# Fitting a Minibinder to a Charged Surface of Loops

How does a small helical protein grip a surface made mostly of loops and crowded with charged side chains? Water already solvates those charges well, so a binder must repay the cost of displacing it. Our target, a bacterial cytochrome c domain-containing protein, mixes arginines and lysines with acidic residues and a stretch rich in prolines and aromatic rings.

Target sequence: MIRQSLIIILSTTLFNACTPGPDSPRGFSLPEGSAERGEQVFIKYQCLACHKLDGYDDSQYDSSLERKVRLGGNTDRVKTYAELLTSVINPSHKIARGYRKDSILDESGQSLMRNYNDVMTVSELVDLVAFLQPKYELQPFKRTPYPTYLP

Starting minibinder, 93 residues: LSYAEMLEMAGYIVVEIIRQLSEREIFEMVEEIAKRSDMALRYALDTFYYMRDHPAEFGLSAEERDLVEDLIYLARFLLEEKAKANGEPYIPQ

Folding the sequences together gives this model.
Amino acid sequence: MIRQSLIIILSTTLFNACTPGPDSPRGFSLPEGSAERGEQVFIKYQCLACHKLDGYDDSQYDSSLERKVRLGGNTDRVKTYAELLTSVINPSHKIARGYRKDSILDESGQSLMRNYNDVMTVSELVDLVAFLQPKYELQPFKRTPYPTYLP
Amino acid sequence: LSYAEMLEMAGYIVVEIIRQLSEREIFEMVEEIAKRSDMALRYALDTFYYMRDHPAEFGLSAEERDLVEDLIYLARFLLEEKAKANGEPYIPQ
């Protein structure tokens, strides 16, 4: 009796742990966006001034950044719609990896990325994310177990 | 020495480097390695991965773990750019 009750309690706790929390993508749903319109949004807001994206020429844009921040490409983890949306509306919450902090943050430690929250419409944001999300390819870096080529 | 043992030894050298040089100097060193040798850059990347996977072994602080993470992304980016420049696909090992 007591042992079975403890098993039920533990099982219930495990099921609750699987429930999506406030930060879960399942608790957040975007309308379906248009990648075609999202490309137009990407150009409209001049994202190539500070970003580089394979297949797009960014040479006509001057940049104050030492290295433009890459969008798309190979990634170790699935890049979700929620993560991309957060990168646009709250860029200081997720700082780009592989860049010196003093090259991508202002003096207060906030991202140099422009705040678009008062100018970009929700439709534009949804379309932009639909355009960008397929640019990321999941190709985790595999550690090579080559024990040695040493003589 | 196995490859893992070589990476471990290189990791201790990297620890001394990241504790004595500025972030700028460390990034410049990785970029210079990339210009000179694809093999050396790949070895550096593998060393950074080993350090990330064994942070207690190297006594890495939170700040040092954060820096190692940035060095991983930098080295991967540089390898990808070199592959594109040579017309070769980047193939992670």

Every structure and change in binding here is predicted by computation; none is measured. Each candidate makes one substitution in the incumbent, the best design so far.

## F77D

Problem: Binder Phe77, in helix 4, lies against target Arg67 and Arg70. Is the F77D variant predicted to bind worse than the starting design?

Solution: No, it is predicted to be far better, and it becomes the incumbent. Asp77 forms salt bridges with both arginines. The pose shifts, and binder Glu81 takes over from Glu80 in pairing with target Arg70. A carboxylate probably suits this cationic patch better than a neutral ring does.

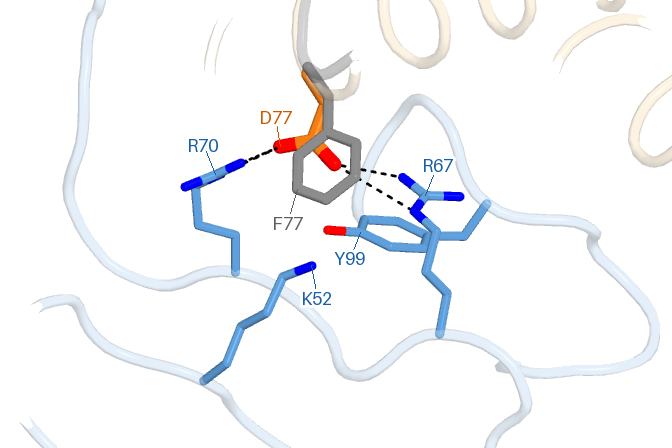
F77D, with the old side chain gray, the new one orange, and target Lys52, Arg67, Arg70 and Tyr99 blue. These views use one predicted model apiece and draw its polar contacts as dashes; the text counts only contacts that most of the models share.

## E5M

Problem: Binder Glu5, in helix 1, grazes target Pro151. Is predicted binding better after E5M, or not?

Solution: Not better; about unchanged, so the incumbent stays. Met5 finds no lasting partner, and contacts gained elsewhere, with target Pro147 and Phe141, bring no evident benefit.

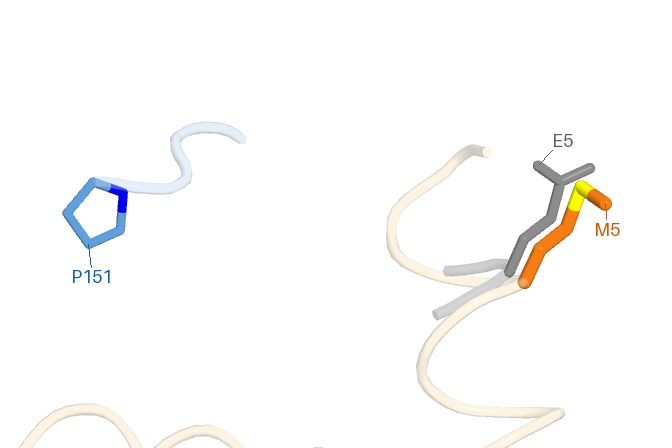
E5M beside target Pro151.

## Y50F

Problem: Binder Tyr50, in helix 3, rests on target Tyr146. Tighter or looser predicted binding after Y50F?

Solution: Neither, really, and Tyr50 stays. Phe50 keeps that contact and adds target Leu150, suggesting that the hydroxyl is dispensable.

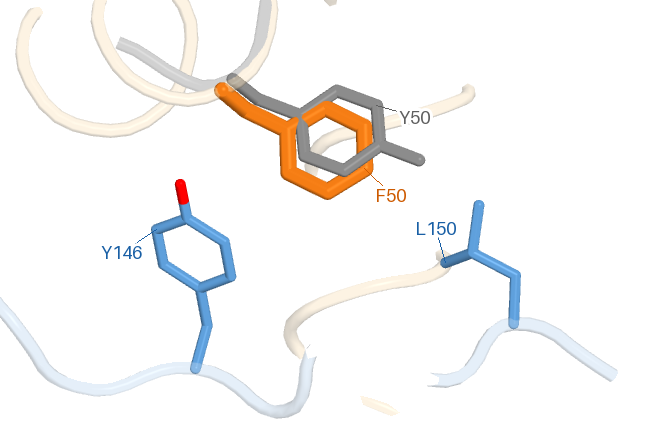
Y50F with target Tyr146 and Leu150.

## A4I

Problem: Binder Ala4, in helix 1, has no persistent target contact. Is the A4I variant predicted to bind worse than the incumbent?

Solution: No, it is roughly equivalent, and is not kept. Ile4 reaches target Tyr146 and Thr148, but extra contact need not mean extra binding energy.

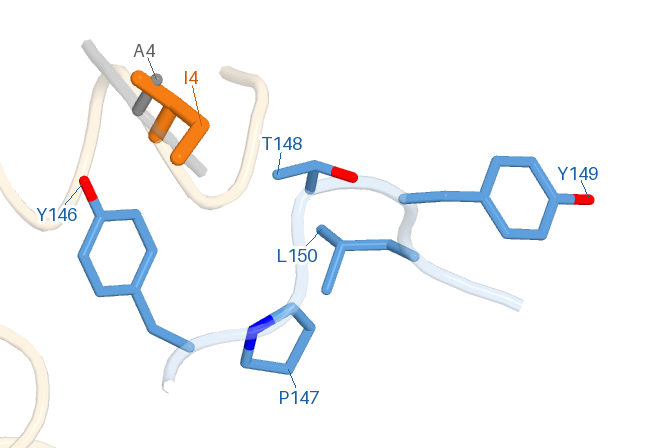
A4I with target Tyr146 through Leu150.

## E23R

Problem: Binder Glu23, in helix 2, lies against target Arg100 and hydrogen-bonds to the Lys101 backbone, but sits near the target's like-charged Asp102. Is predicted binding better after E23R, or not?

Solution: Not. It's far worse, and Glu23 stays. The candidate cannot be placed reliably on the target, so its contacts are unknown. Arginine may forfeit the backbone hydrogen bond while repelling the basic neighbours.

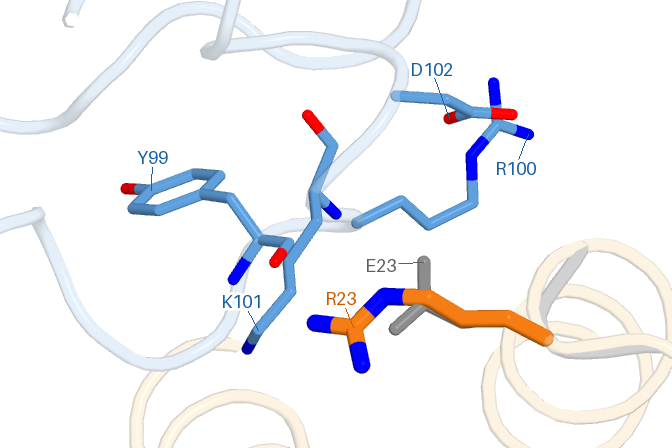
E23R laid onto the incumbent's pose, with target Tyr99, Arg100, Lys101 and Asp102.

## F58L

Problem: Binder Phe58 sits in a loop without sustained target contact. Tighter or looser predicted binding after F58L?

Solution: Neither, really; the incumbent stands. Leu58 also stays clear of the target, and binder Tyr50 loses its contact with target Tyr146 at no apparent cost.

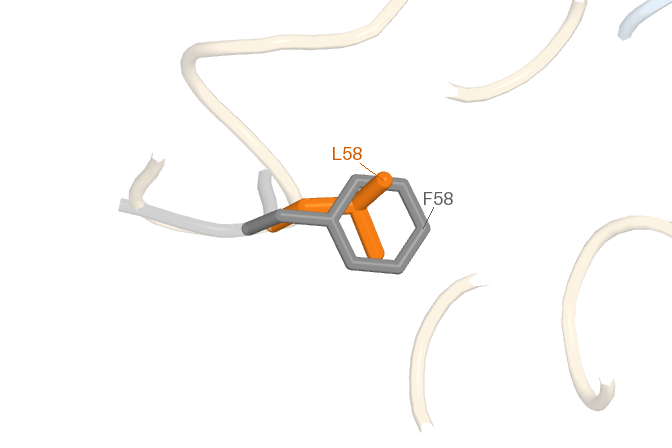
F58L, with no target residue near enough to draw.

## E23N

Problem: Return to binder Glu23, beside target Arg100, Lys101 and Asp102. Is the neutral E23N variant predicted to bind worse than the incumbent?

Solution: Yes, far worse, and it is dropped. Again no trustworthy pose emerges. Since both removing and reversing the charge hurt, the site probably needs glutamate's negative charge, its reach to the backbone, or both.

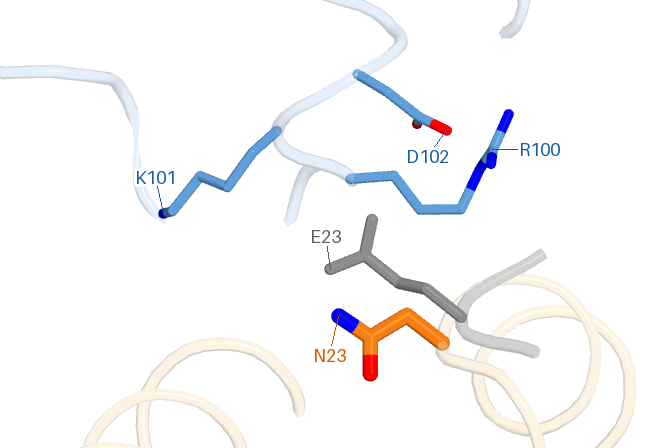
E23N with target Arg100, Lys101 and Asp102.

## L74S

Problem: Binder Leu74, in helix 4, only brushes target Arg67 and Gly98. Is predicted binding better after L74S, or not?

Solution: Not. It's far worse, so Leu74 stays. Ser74 sits against target Gly98, the pose shifts, and target Arg70 trades binder Glu81 for Glu80. Leucine's nonpolar bulk may help seat the helix, which its light contacts would not reveal.

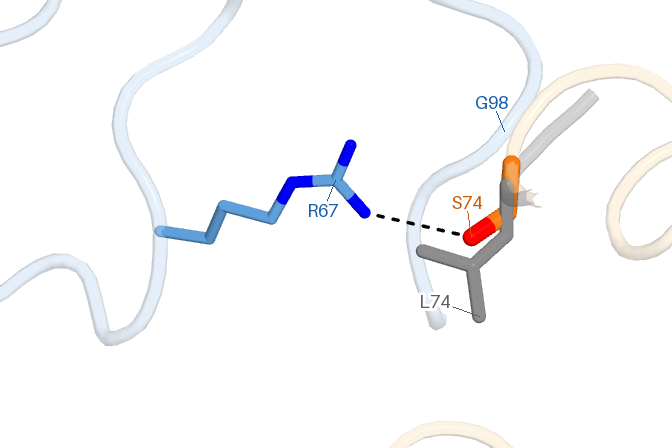
L74S with target Arg67 and Gly98.

## R76M

Problem: Binder Arg76, in helix 4, leans on target Phe141. Tighter or looser predicted binding after R76M?

Solution: Looser, and the incumbent holds. Met76 still meets that ring, so the contacts do not explain the loss. Arginine's charge may matter here.

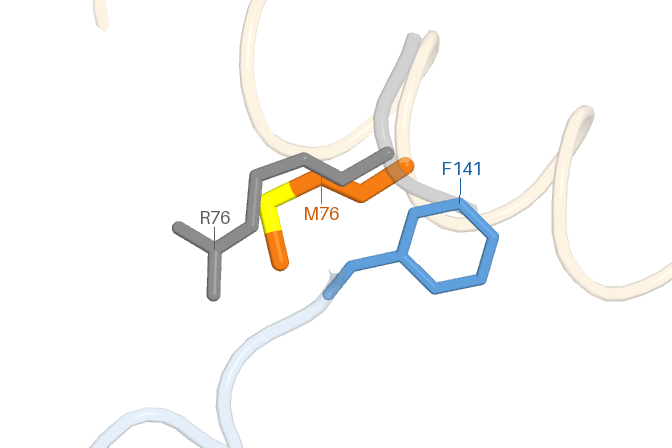
R76M beside target Phe141.

## D46Q

Problem: Binder Asp46, in helix 3, has no stable partner on the target. Is the D46Q variant predicted to bind worse than the incumbent?

Solution: No, it is predicted to be better, and becomes the incumbent. Gln46 has no stable partner either. Elsewhere, binder Glu80 gains a hydrogen bond to target Asn74, while binder Arg76 leaves target Phe141. The benefit seems indirect, and its cause is unclear.

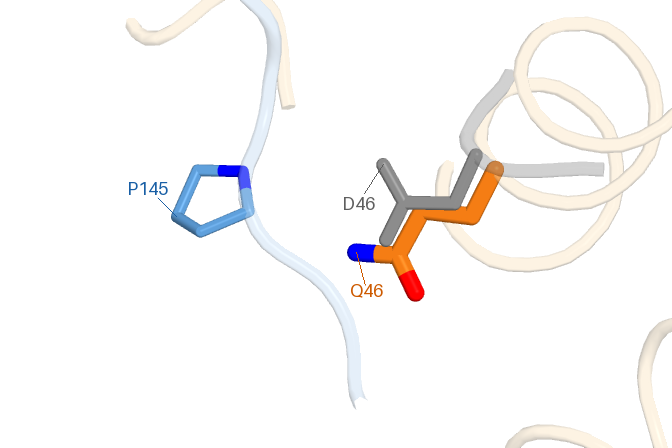
D46Q with target Pro145.

## L21K

Problem: Binder Leu21, in a loop, does not engage the target. Is predicted binding better after L21K, or not?

Solution: Not better; essentially unchanged, and Leu21 stays. Lys21 is presumably too distant for its charge to matter.

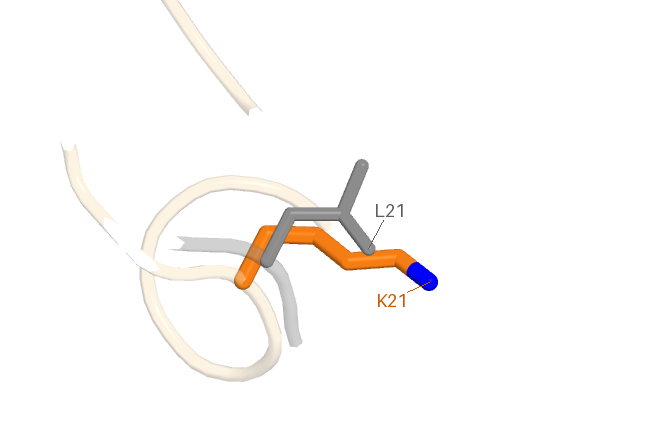
L21K, with no target residue close enough to show.

## A4I with Gln46 in place

Problem: Binder Ala4, in helix 1, still lacks a regular target contact. Tighter or looser predicted binding after A4I in this incumbent?

Solution: Neither, really, so Ala4 remains. Ile4 touches target Tyr146, again apparently contributing little.

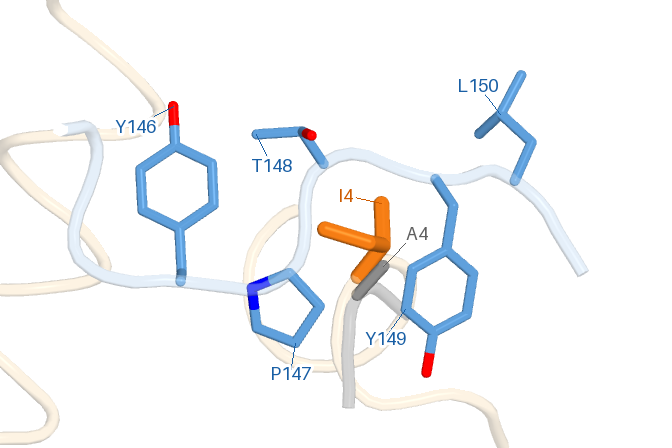
A4I alongside target Tyr146 through Leu150.

## I13R

Problem: Binder Ile13, in helix 1, lies away from the target. Is the I13R variant predicted to bind worse than the incumbent?

Solution: No, it is about equivalent, and is not kept. Arg13 also finds no target partner, which probably explains the tolerance.

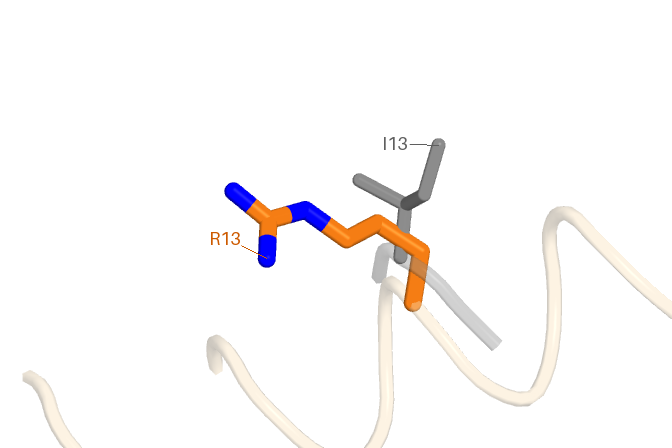
I13R, with no target residue within drawing range.

## D53I

Problem: Binder Asp53, in helix 3, skims target Tyr146. Is predicted binding better after D53I, or not?

Solution: Not better; much the same, and Asp53 stays. Ile53 settles against target Pro145 and Tyr146. Perhaps this stretch is too exposed to reward added nonpolar surface.

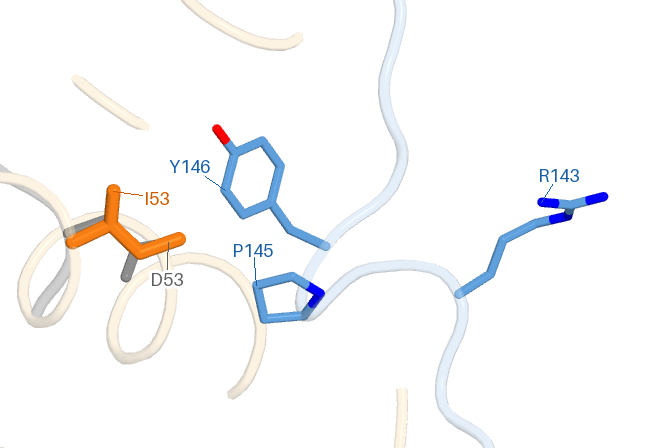
D53I with target Arg143, Pro145 and Tyr146.

## E69Y

Problem: Binder Glu69, in helix 4, lies along target Arg97. Tighter or looser predicted binding after E69Y?

Solution: Looser, so Glu69 stays. Tyr69 makes only glancing contact with the arginine. The ring probably replaces neither glutamate's fit nor its electrostatic attraction.

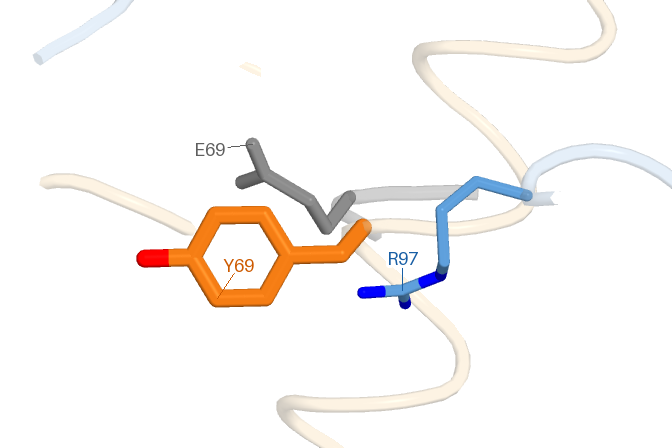
E69Y beside target Arg97.

## E69M

Problem: Now a flexible, nonpolar side chain replaces binder Glu69 against target Arg97. Is the E69M variant predicted to bind worse than the incumbent?

Solution: Yes, it is worse, and is dropped. Met69 scarcely reaches the arginine, and a new hydrogen bond from binder Tyr73 to target Asp76 does not compensate. Tyrosine and methionine differ in shape but both remove the charge, suggesting that an acid matters here.

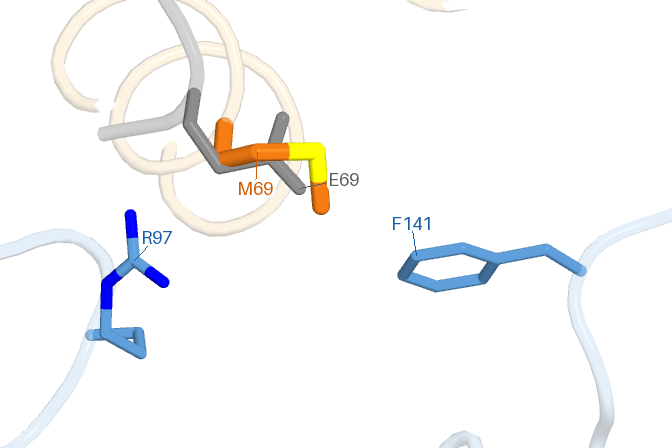
E69M with target Arg97 and Phe141.

## The design with F77D and D46Q

The best design carries F77D and D46Q, and is predicted to bind far better than the start, with a confidently modelled interface.

Final sequence: LSYAEMLEMAGYIVVEIIRQLSEREIFEMVEEIAKRSDMALRYALQTFYYMRDHPAEFGLSAEERDLVEDLIYLARDLLEEKAKANGEPYIPQ

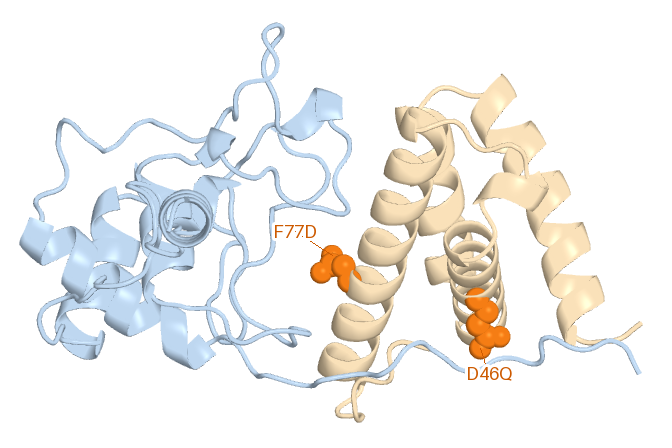
The final complex, with the target pale blue, the binder pale orange, and the side chains from F77D and D46Q as orange spheres.

So what does this target want? The predictions favor acids along binder helix 4, facing the target's basic loops. Binder Asp77 pairs with target Lys52, Arg67 and Arg70, supported by binder Glu80 and Glu81. Binder Asp66 and Asp70 pair with target Arg97 and Lys101, with binder Glu69 alongside. Positive charge has a place where the target is acidic: binder Arg76 meets target Asp76 in the final model, and binder Lys84 meets target Asp54.

The predictions also favor keeping binder Glu23 at the target's Lys101 backbone, and a bulky nonpolar residue at binder position 74. Binder Phe27 covers target Gly98 through Arg100, while binder Tyr3, Tyr49 and Tyr50 line the stretch around target Tyr146. For positions never substituted, these roles rest on modelled contacts alone.

Extra nonpolar contact near target Tyr146 brings no predicted gain. The changes to avoid, on these predictions, are removing the charge at binder Glu23, Glu69 or Arg76, and trading Leu74 for a small polar side chain.